# Fitting an antibody to a DUF3263 protein

A surface that mixes charged and nonpolar side chains poses a chemical problem: a binder must cover the nonpolar groups without stranding charges away from water. The DUF3263 domain-containing protein of Galactobacter valiniphilus presents such a site, built from helices and loops.

Target sequence: METGEEPVAEARDTPLTPTEQKMLRLESRPFKYAGAKQEAIRALLNLSSAVYYQRLNRLIDSEAAEAFDPQLVRRLRASRPAPLAASSTPVRRSLPGPDTEHEES

Starting antibody Fv: VH: QVQLLESGAVLARPGTSVKISCKASGFTITYFEMHWVKQRPGQGLEWIGGNNLADGDIMYDPKFQGRVTITADTSTSTVFMELSSLRSEDTAVYYCARELVQYFDYWGQGTLVTVSS VL: DIQMTQSPSSLSASVGDRVTITCKASQDISGELSWYQQKPEKAPKSLIYYATILEDGVPSRFSGSGSGTDYTLTISSLQPEDFATYYCLQNYGDLLTFGGGTKVEIK

Structure prediction before any mutation:
């Protein structure tokens, strides 16, 4: 069970929490290895990768995140799977990790 | 629980070298950048250098370039700093530090090096 | 080479005072600045990273602000345990640079 479970409704209408700010700052930092990013997520936030990416995916849709770092948010949104109506890939991306995490299968 | 445990105090003569160690526990050292920081008695903090241990991408402050070598032994989870051609102004406490997302979140306890002529 | 000018080098203040410490970078560092507290005979301790984000366990009387070249650490109501030396660190460039430090003395 993760401590500090966020009470906000998917971070759409609220200011960024400290955890959400940490998430965006962590995404702005390059990681050479997926393992290094996993360790940083655990060390900074005490979250599993699965929970982290689930929350990140919702966070980058918020106005607060866009205001915090518009260029970062645009980049992160662009890296998500194509919308269902526009592609043959019917599911949203639910796998943990960035596009470089090809070992997640 | 992350811990950085440095080697013990050293008394050295001018012109010699010292190699100090920083043993890491609680994390994989190749996934973080590790840094060394100098502090002379009564003085401020001074960055010496640091590296990404996975690819050996080591940066040194120009003031130390050529006299300092940072290395690691991943099998023992230990980072080393060797400082050569010691001078009296090298008398200082030397800290190792772990970098997490562009700040130092854990520090060793410090190693006093005394260079006595 | 990014130079960090920290001021003041020392100050004396009473418990309850508001204290401000500044760091000025020789170029824009885009908020990639952290603050550390060091007590005598101890290793430094992280207070704030990315200019404004408080490290877990640091009291809320500490805050960071600033952007570009100018950054500030504020202690809103100084406590006896805040007697220490404070340092900023920039990690924007390939070479990291500490500010010169600010010694805070309790009157």
């Amino acid at each position: 069970m993760e401590t500090g479970e966020e009470p906000v409704a998917e971070a759409r209408d609220t200011p960024l929490t400290p955890t959400e700010q940490k998430m965006l700052r962590l995404e702005s930092r390059p990681f050479k290895y997926a393992g290094a990013k996993q360790e940083a997520i655990r060390a900074l936030l005490n979250l599993s990768s699965a929970v982290y990416y689930q929350r990140l995916n919702r966070l980058i849709d918020s106005e607060a995140a866009e205001a915090f770092d518009p260029q970062l948010v645009r980049r992160l949104r662009a890296s998500r799977p194509a919308p269902l109506a526009a592609s043959s890939t019917p599911v949203r991306r639910s796998l943990p990790g960035p596009d470089t995490e090809h070992e997640e299968s | 629980q992350v811990q950085l445990l440095e080697s013990g105090a050293v008394l050295a003569r001018p012109g010699t070298s010292v190699k100090i160690s920083c043993k890491a526990s609680g994390f994989t050292i190749t996934y973080f950048e590790m840094h060394w920081v100098k502090q002379r008695p009564g003085q401020g903090l001074e960055w010496i250098g640091g590296n990404n241990l996975a690819d050996g991408d080591i940066m040194y402050d120009p003031k130390f370039q050529g006299r300092v070598t940072i290395t690691a032994d991943t099998s023992t989870s230990t980072v080393f700093m060797e400082l050569s051609s010691l001078r009296s102004e090298d008398t200082a406490v030397y800290y190792c530090a772990r970098e997490l997302v562009q700040y130092f979140d854990y520090w060793g306890q410090g190693t006093l090096v005394t260079v006595s002529s | 080479d990014i130079q960090m000018t920290q001021s003041p080098s020392s100050l004396s203040a009473s418990v309850g005072d508001r204290v401000t410490i500044t760091c000025k970078a020789s170029q824009d560092i885009s908020g990639e600045l952290s603050w550390y507290q060091q007590k005598p005979e101890k290793a430094p301790k992280s207070l704030i990273y990315y200019a404004t984000i408080l490290e877990d366990g640091v009291p809320s009387r500490f805050s960071g602000s600033g952007s570009g070249t100018d950054y500030t650490l504020t202690i809103s109501s100084l406590q006896p345990e805040d007697f220490a030396t404070y340092y900023c660190l920039q990690n924007y460039g390939d070479l990291l640079t500490f500010g010169g430090g600010t010694k805070v003395e309790i009157k």

The prefixes H: and L: mark the binder's heavy and light chains, and unprefixed residues belong to the target. Numbering is sequential along each chain. All structures and outcomes here are computed predictions, untested by experiment. Each candidate is made from, and compared with, the best design so far, called the template. The first template, the starting Fv, has no reliable placement on the target.

## 1. H:T30K and L:N91F

Given H:T30K and L:N91F, predicted binding rises sharply. The antibody now takes a defined position, although H:Lys30 only grazes Tyr33 and L:Phe91 makes no lasting target contact. These contacts do not explain the gain. Both edits enter the template.

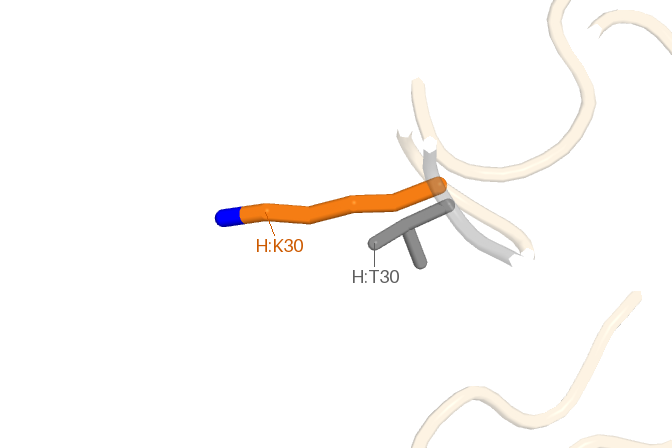
H:T30K is shown with the old side chain gray and the new one orange; target residues, blue in other close-ups, are too distant to appear. In every panel, a dashed line is a polar contact in that particular model; the description keeps to bonds found in a majority of the models.

## 2. H:K30F and L:D56F

As a result of H:K30F and L:D56F, much of the predicted affinity is lost. In the template, H:Lys30 brushes Tyr33 and L:Asp56 forms a salt bridge with Lys22. Phenylalanine cannot replace that charge pair, which may be one reason the candidate finds no clear position.

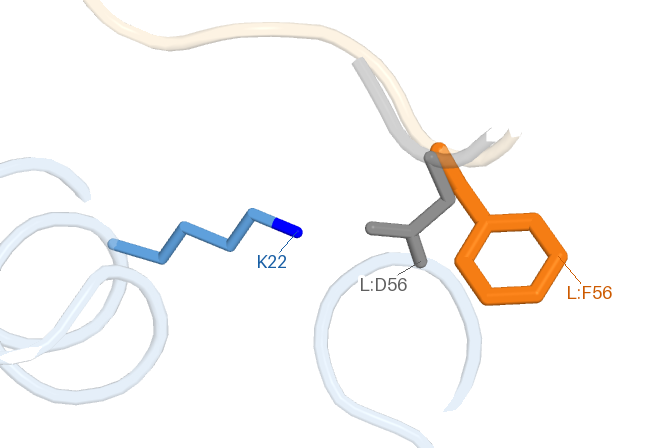
L:D56F is shown with Lys22.

## 3. H:E99D and L:I53S

Here H:E99D and L:I53S are examined. Modelled binding is greatly diminished, and no dependable complex emerges. Serine shortens a side chain that rests against Gln21 and Lys22, while aspartate shortens one with no persistent target contact. The pair does not reveal which edit matters.

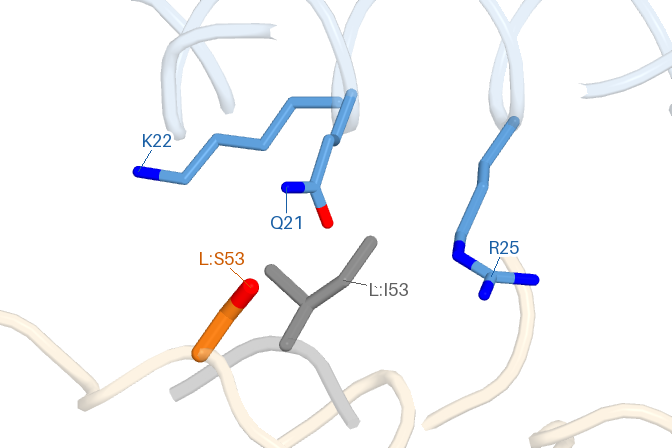
L:I53S appears with Gln21, Lys22 and Arg25.

## 4. H:Y31R and H:R98Y

The model suggests that H:Y31R and H:R98Y leave affinity far lower than before, with the antibody's placement uncertain. In the template, H:Tyr31 lies across Tyr33, Gly35, Ala36 and Glu39, whereas H:Arg98 just reaches Ala43. Losing the broad aromatic contact is a plausible cause, though it is not isolated.

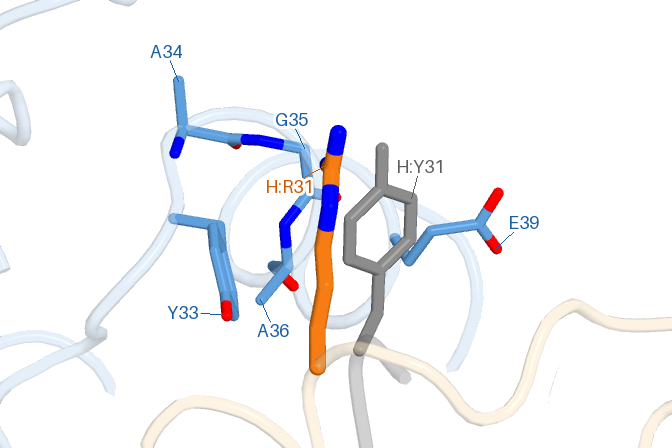
H:Y31R is shown with Tyr33, Gly35, Ala36 and Glu39.

## 5. H:V101D

Given H:V101D, predicted binding drops steeply, and no convincing complex remains. H:Val101, in the third heavy-chain loop, lightly contacts Leu26, Phe31, Ala40 and Leu44. Aspartate is similar in size but charged, so the likely cost is stripping water from a carboxylate among nonpolar neighbours.

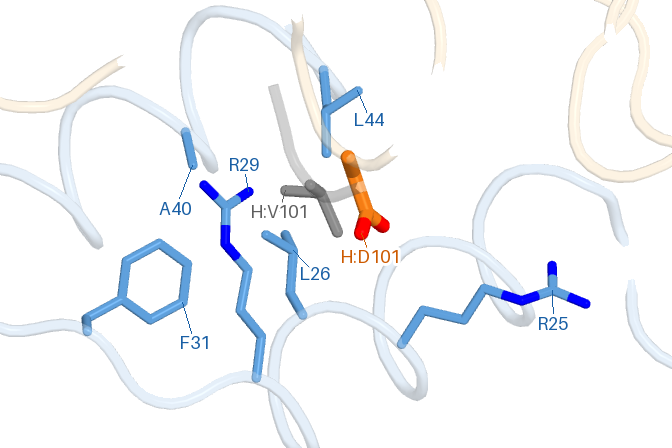
H:V101D appears among Arg25, Leu26, Arg29, Phe31, Ala40 and Leu44.

## 6. H:R98F and L:D56Q

As a result of H:R98F and L:D56Q, computed affinity falls. The antibody shifts: H:Phe98 lacks arginine's faint contact with Ala43, and L:Gln56 skims Pro18 and Thr19 instead of pairing with Lys22. New heavy-chain contacts with Ala36, Glu39 and Arg42 apparently fail to repay the salt bridge and the packing lost at Lys22, Ala43 and Leu44.

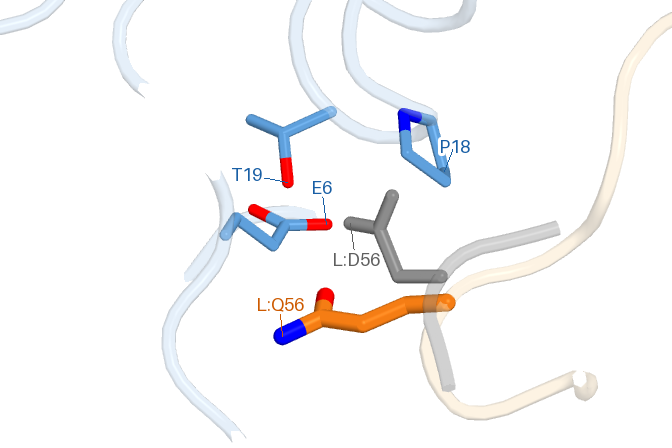
L:D56Q is shown with Glu6, Pro18 and Thr19.

## 7. H:F32H and H:Q102W

Here H:F32H and H:Q102W are examined. Predicted binding is much diminished, and the placement becomes unreliable. Histidine makes the ring that meets Glu39 more polar, while tryptophan adds bulk where glutamine grazes Arg29. Either could disturb the fit.

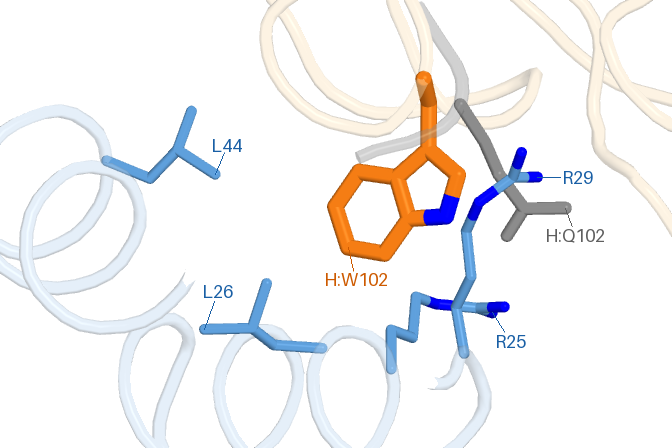
H:Q102W appears with Arg25, Leu26, Arg29 and Leu44.

## 8. H:D55T and L:Y49Q

The model suggests that H:D55T and L:Y49Q leave affinity lower than before. H:Asp55 forms a salt bridge with Lys32 and a hydrogen bond with Tyr33, whereas threonine merely brushes Lys32. In the framework, L:Gln49 keeps tyrosine's contact with Lys22 but loses Leu44. Both losses may contribute.

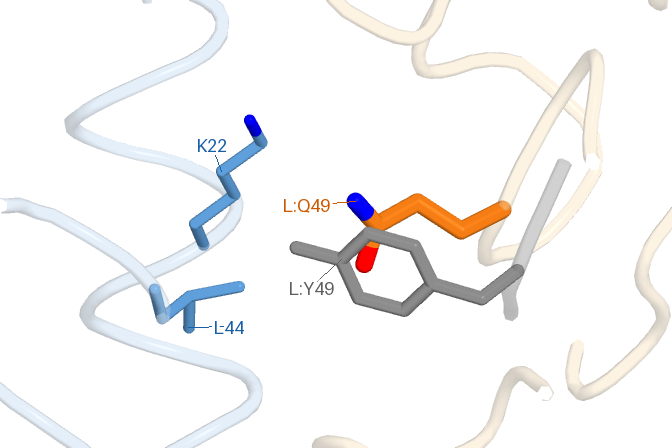
L:Y49Q is shown with Lys22 and Leu44.

## 9. L:Y49K

Given L:Y49K alone, expected binding drops sharply, leaving no settled position. A ring lying against Lys22 and Leu44 gives way to a flexible, positively charged chain. This probably sacrifices nonpolar packing, as glutamine does, and may add repulsion from Lys22.

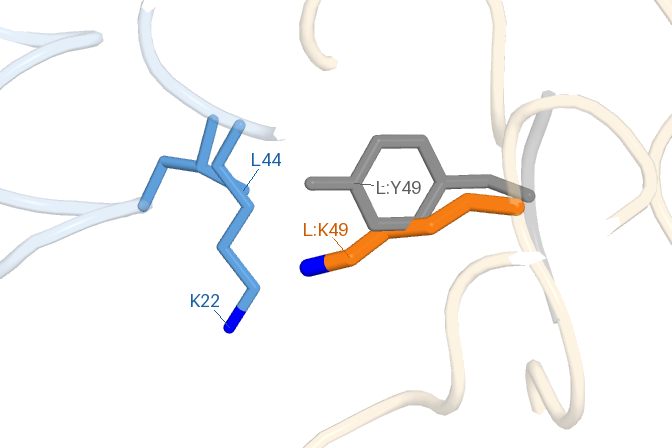
L:Y49K is shown with Lys22 and Leu44.

## 10. H:D57E and H:R98S

As a result of H:D57E and H:R98S, predicted affinity suffers a large loss, and the complex is poorly defined. Contacts offer little explanation, since H:Asp57 has no stable target partner and H:Arg98 scarcely meets Ala43. The arginine may instead support the third heavy-chain loop from its base.

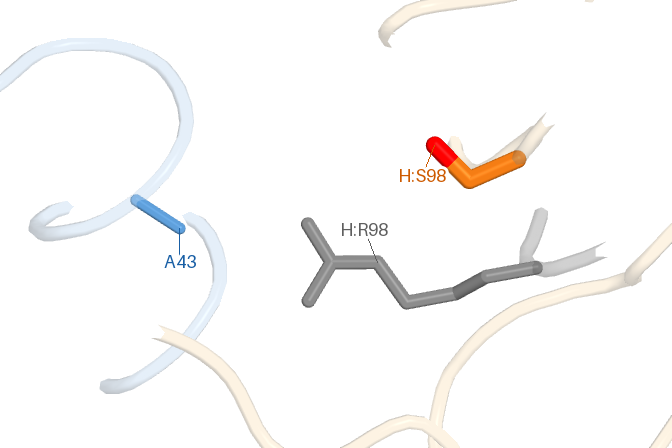
H:R98S appears with Ala43.

## 11. H:N52Q

Here H:N52Q is examined. Modelled binding is essentially unaffected. Asparagine lightly touches Lys32 and Tyr33, and the longer glutamine lightly touches only Tyr33, so neither amide seems to contribute much. The template keeps H:Asn52.

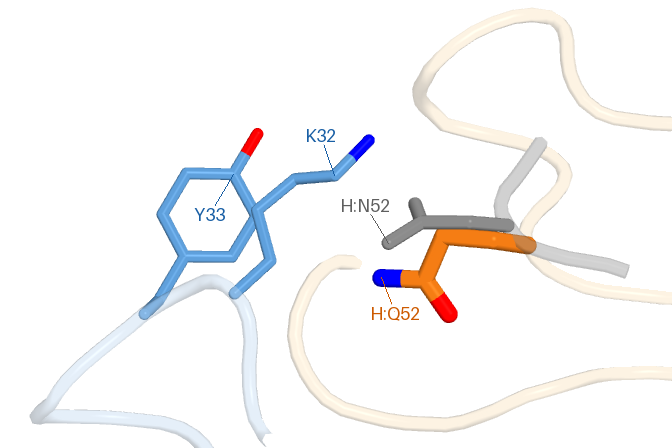
H:N52Q is shown with Lys32 and Tyr33.

## 12. H:Y31R and L:D56V

The model suggests that H:Y31R and L:D56V leave affinity far lower, with no trustworthy placement. The candidate gives up both the ring spanning Tyr33 to Glu39 and the salt bridge to Lys22. This agrees with candidates 2, 4 and 6 without separating the two effects.

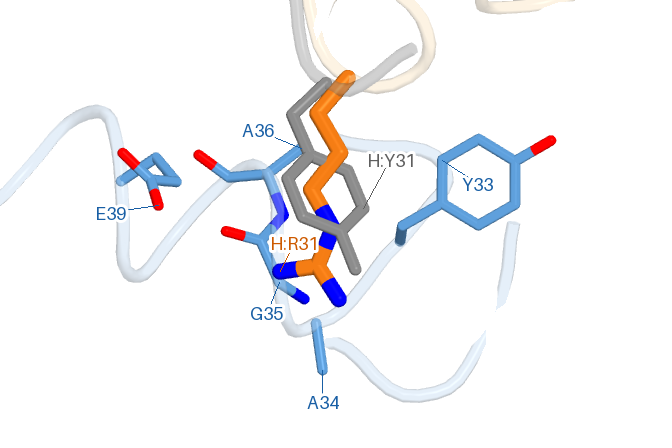
H:Y31R appears with Tyr33, Gly35, Ala36 and Glu39.

## 13. H:Q102R and H:Y103F

Given H:Q102R and H:Y103F, predicted binding rises. H:Phe103 rests on Leu44 as tyrosine does, suggesting that the hydroxyl is dispensable. H:Arg102 loses glutamine's slight contact with Arg29 and finds no regular partner, so the source of the gain is unclear. Both edits join the template.

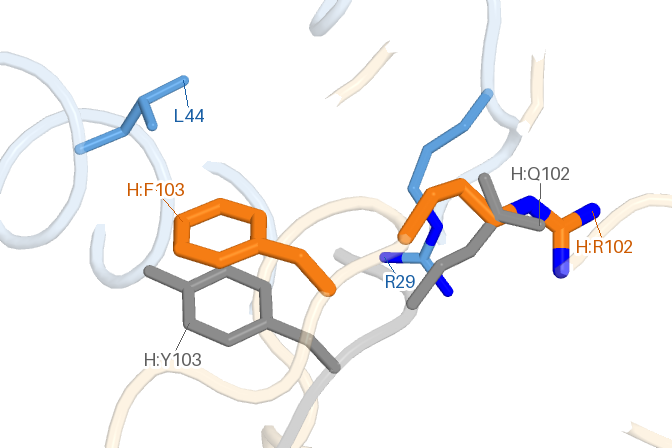
H:Y103F and H:Q102R are shown with Arg29 and Leu44.

## 14. H:Y31V and H:N52D

As a result of H:Y31V and H:N52D, much computed affinity is lost. Where asparagine only grazes Tyr33, H:Asp52 hydrogen-bonds to it and forms a salt bridge with Lys32. H:Val31, however, keeps Tyr33 while releasing Gly35, Ala36 and Glu39, and contacts elsewhere rearrange. The new polar bonds seemingly cannot offset the lost packing.

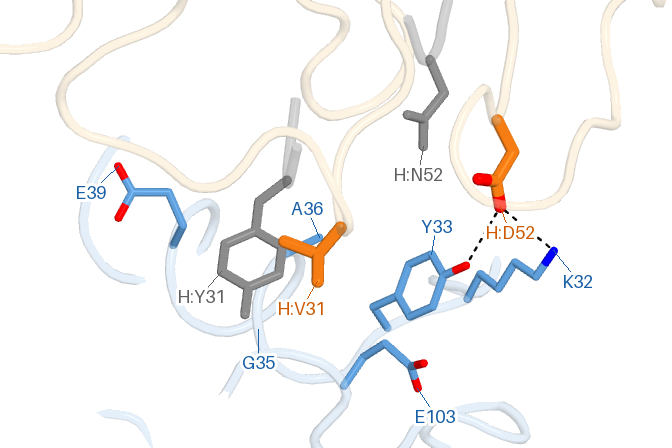
H:Y31V and H:N52D appear with Lys32, Tyr33, Gly35, Ala36 and Glu39.

## 15. H:L53Q and L:I53S

Here H:L53Q and L:I53S are examined. Predicted binding is greatly enhanced, and both edits enter the template. The antibody shifts so that H:Gln53, unlike the unengaged leucine, lies against Arg29 and makes a backbone-to-backbone hydrogen bond with Lys32. L:Ser53 trades isoleucine's packing against Gln21 and Lys22 for a faint touch on Lys22.

The salt bridges from H:Asp55 and L:Asp56 disappear, while H:Glu33 and H:Glu99 engage Arg29 and H:Ala54 meets Pro30. Because L:I53S also occurs in the unsuccessful candidate 3, the gain may depend on the glutamine or on the combination.

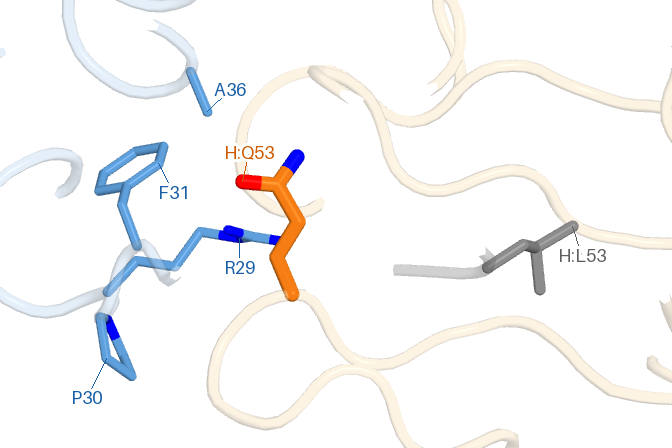
H:L53Q is shown with Arg29, Pro30, Phe31 and Ala36, the old binder superimposed on the new position.

## 16. H:Q53L and H:R102F

The model suggests that H:Q53L and H:R102F leave affinity far lower than before. Leucine preserves the backbone bond to Lys32 but loses Arg29. H:Phe102 lies against Arg29 yet cannot make the hydrogen bonds that the template's arginine now offers Ser28 and the Arg25 backbone. Some packing at Tyr33 and Leu44 also disappears. A polar side chain probably matters at one or both positions.

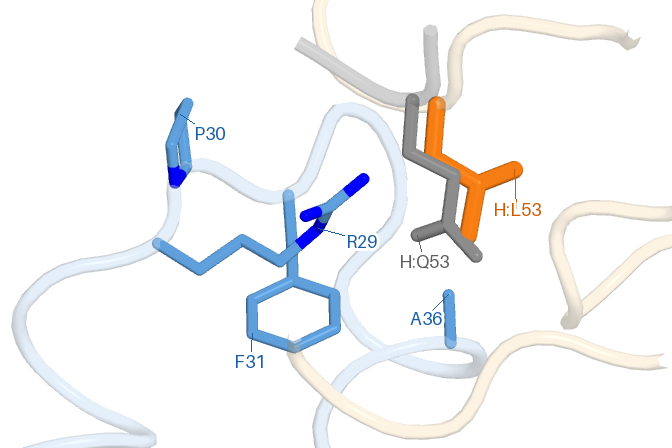
H:Q53L appears with Arg29, Pro30, Phe31 and Ala36.

## 17. H:L100F and L:G31F

Given H:L100F and L:G31F, expected binding drops steeply, and no clear complex forms. H:Leu100 fits against Ala40, Ala43 and Leu44 on a helix, and L:Gly31 just touches Arg25. A bulky ring could crowd either place.

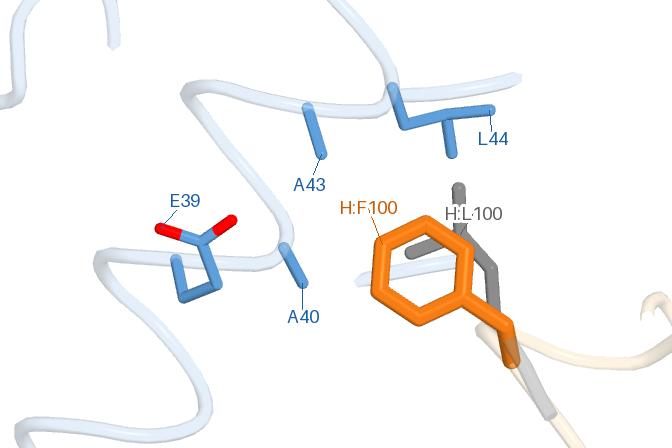
H:L100F is shown with Glu39, Ala40, Ala43 and Leu44.

## 18. H:E33P

As a result of H:E33P, affinity is predicted to be gained, and the edit is kept. Glutamate forms a salt bridge with Arg29, whereas proline has no sustained target contact, and the H:Glu99 bridge to Arg29 also goes. Meanwhile H:Lys30 settles against Tyr33 and H:Ala54 gains a backbone bond to Lys32. Proline restricts backbone motion, so it may act by favoring a suitable loop shape.

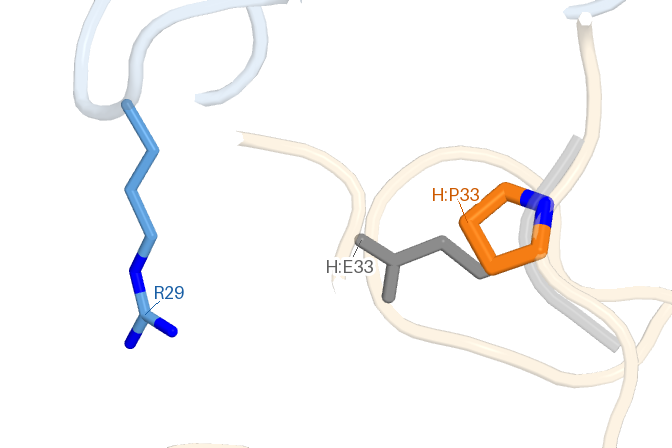
H:E33P is shown with Arg29.

## What the target asks of a binder

Candidate 18 is the best design, with predicted binding far above that of the starting Fv. It carries H:T30K, H:E33P, H:L53Q, H:Q102R, H:Y103F, L:I53S and L:N91F.

Final sequence: VH: QVQLLESGAVLARPGTSVKISCKASGFTIKYFPMHWVKQRPGQGLEWIGGNNQADGDIMYDPKFQGRVTITADTSTSTVFMELSSLRSEDTAVYYCARELVRFFDYWGQGTLVTVSS VL: DIQMTQSPSSLSASVGDRVTITCKASQDISGELSWYQQKPEKAPKSLIYYATSLEDGVPSRFSGSGSGTDYTLTISSLQPEDFATYYCLQFYGDLLTFGGGTKVEIK

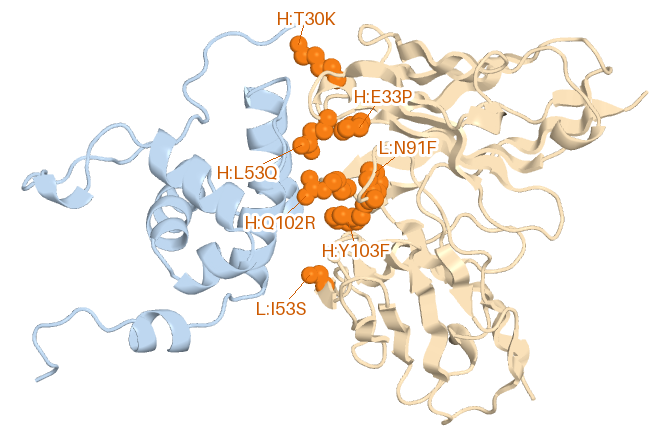
The final complex shows the target in pale blue, the binder in pale orange and the side chains that differ from the start as orange spheres.

The predictions favor a nonpolar core around Leu26, Ala40, Ala43 and Leu44, supplied by aliphatic H:Leu100 and H:Val101 and aromatic H:Phe103, L:Tyr49 and L:Tyr50. Beside it, they favor rings at H:Tyr31 and H:Phe32, which together cover Tyr33, Gly35, Ala36, Glu39 and Ala43.

Polar contacts complete the favored interface. H:Arg102 donates hydrogen bonds to Ser28 and the Arg25 backbone, despite lying near the like charge of Arg29, and acidic L:Glu32 pairs with Arg25. The backbone from H:Gln53 to H:Asp55 holds Lys32, perhaps helped by H:Pro33.

The clearest things to avoid are aspartate in place of H:Val101 and lysine in place of L:Tyr49. Paired edits also caution against replacing H:Tyr31 or H:Arg98, or enlarging H:Leu100. Salt bridges alone are a poor guide, since several disappear as predicted binding improves; the predictions appear to favor close packing and backbone hydrogen bonds over any one charge pair.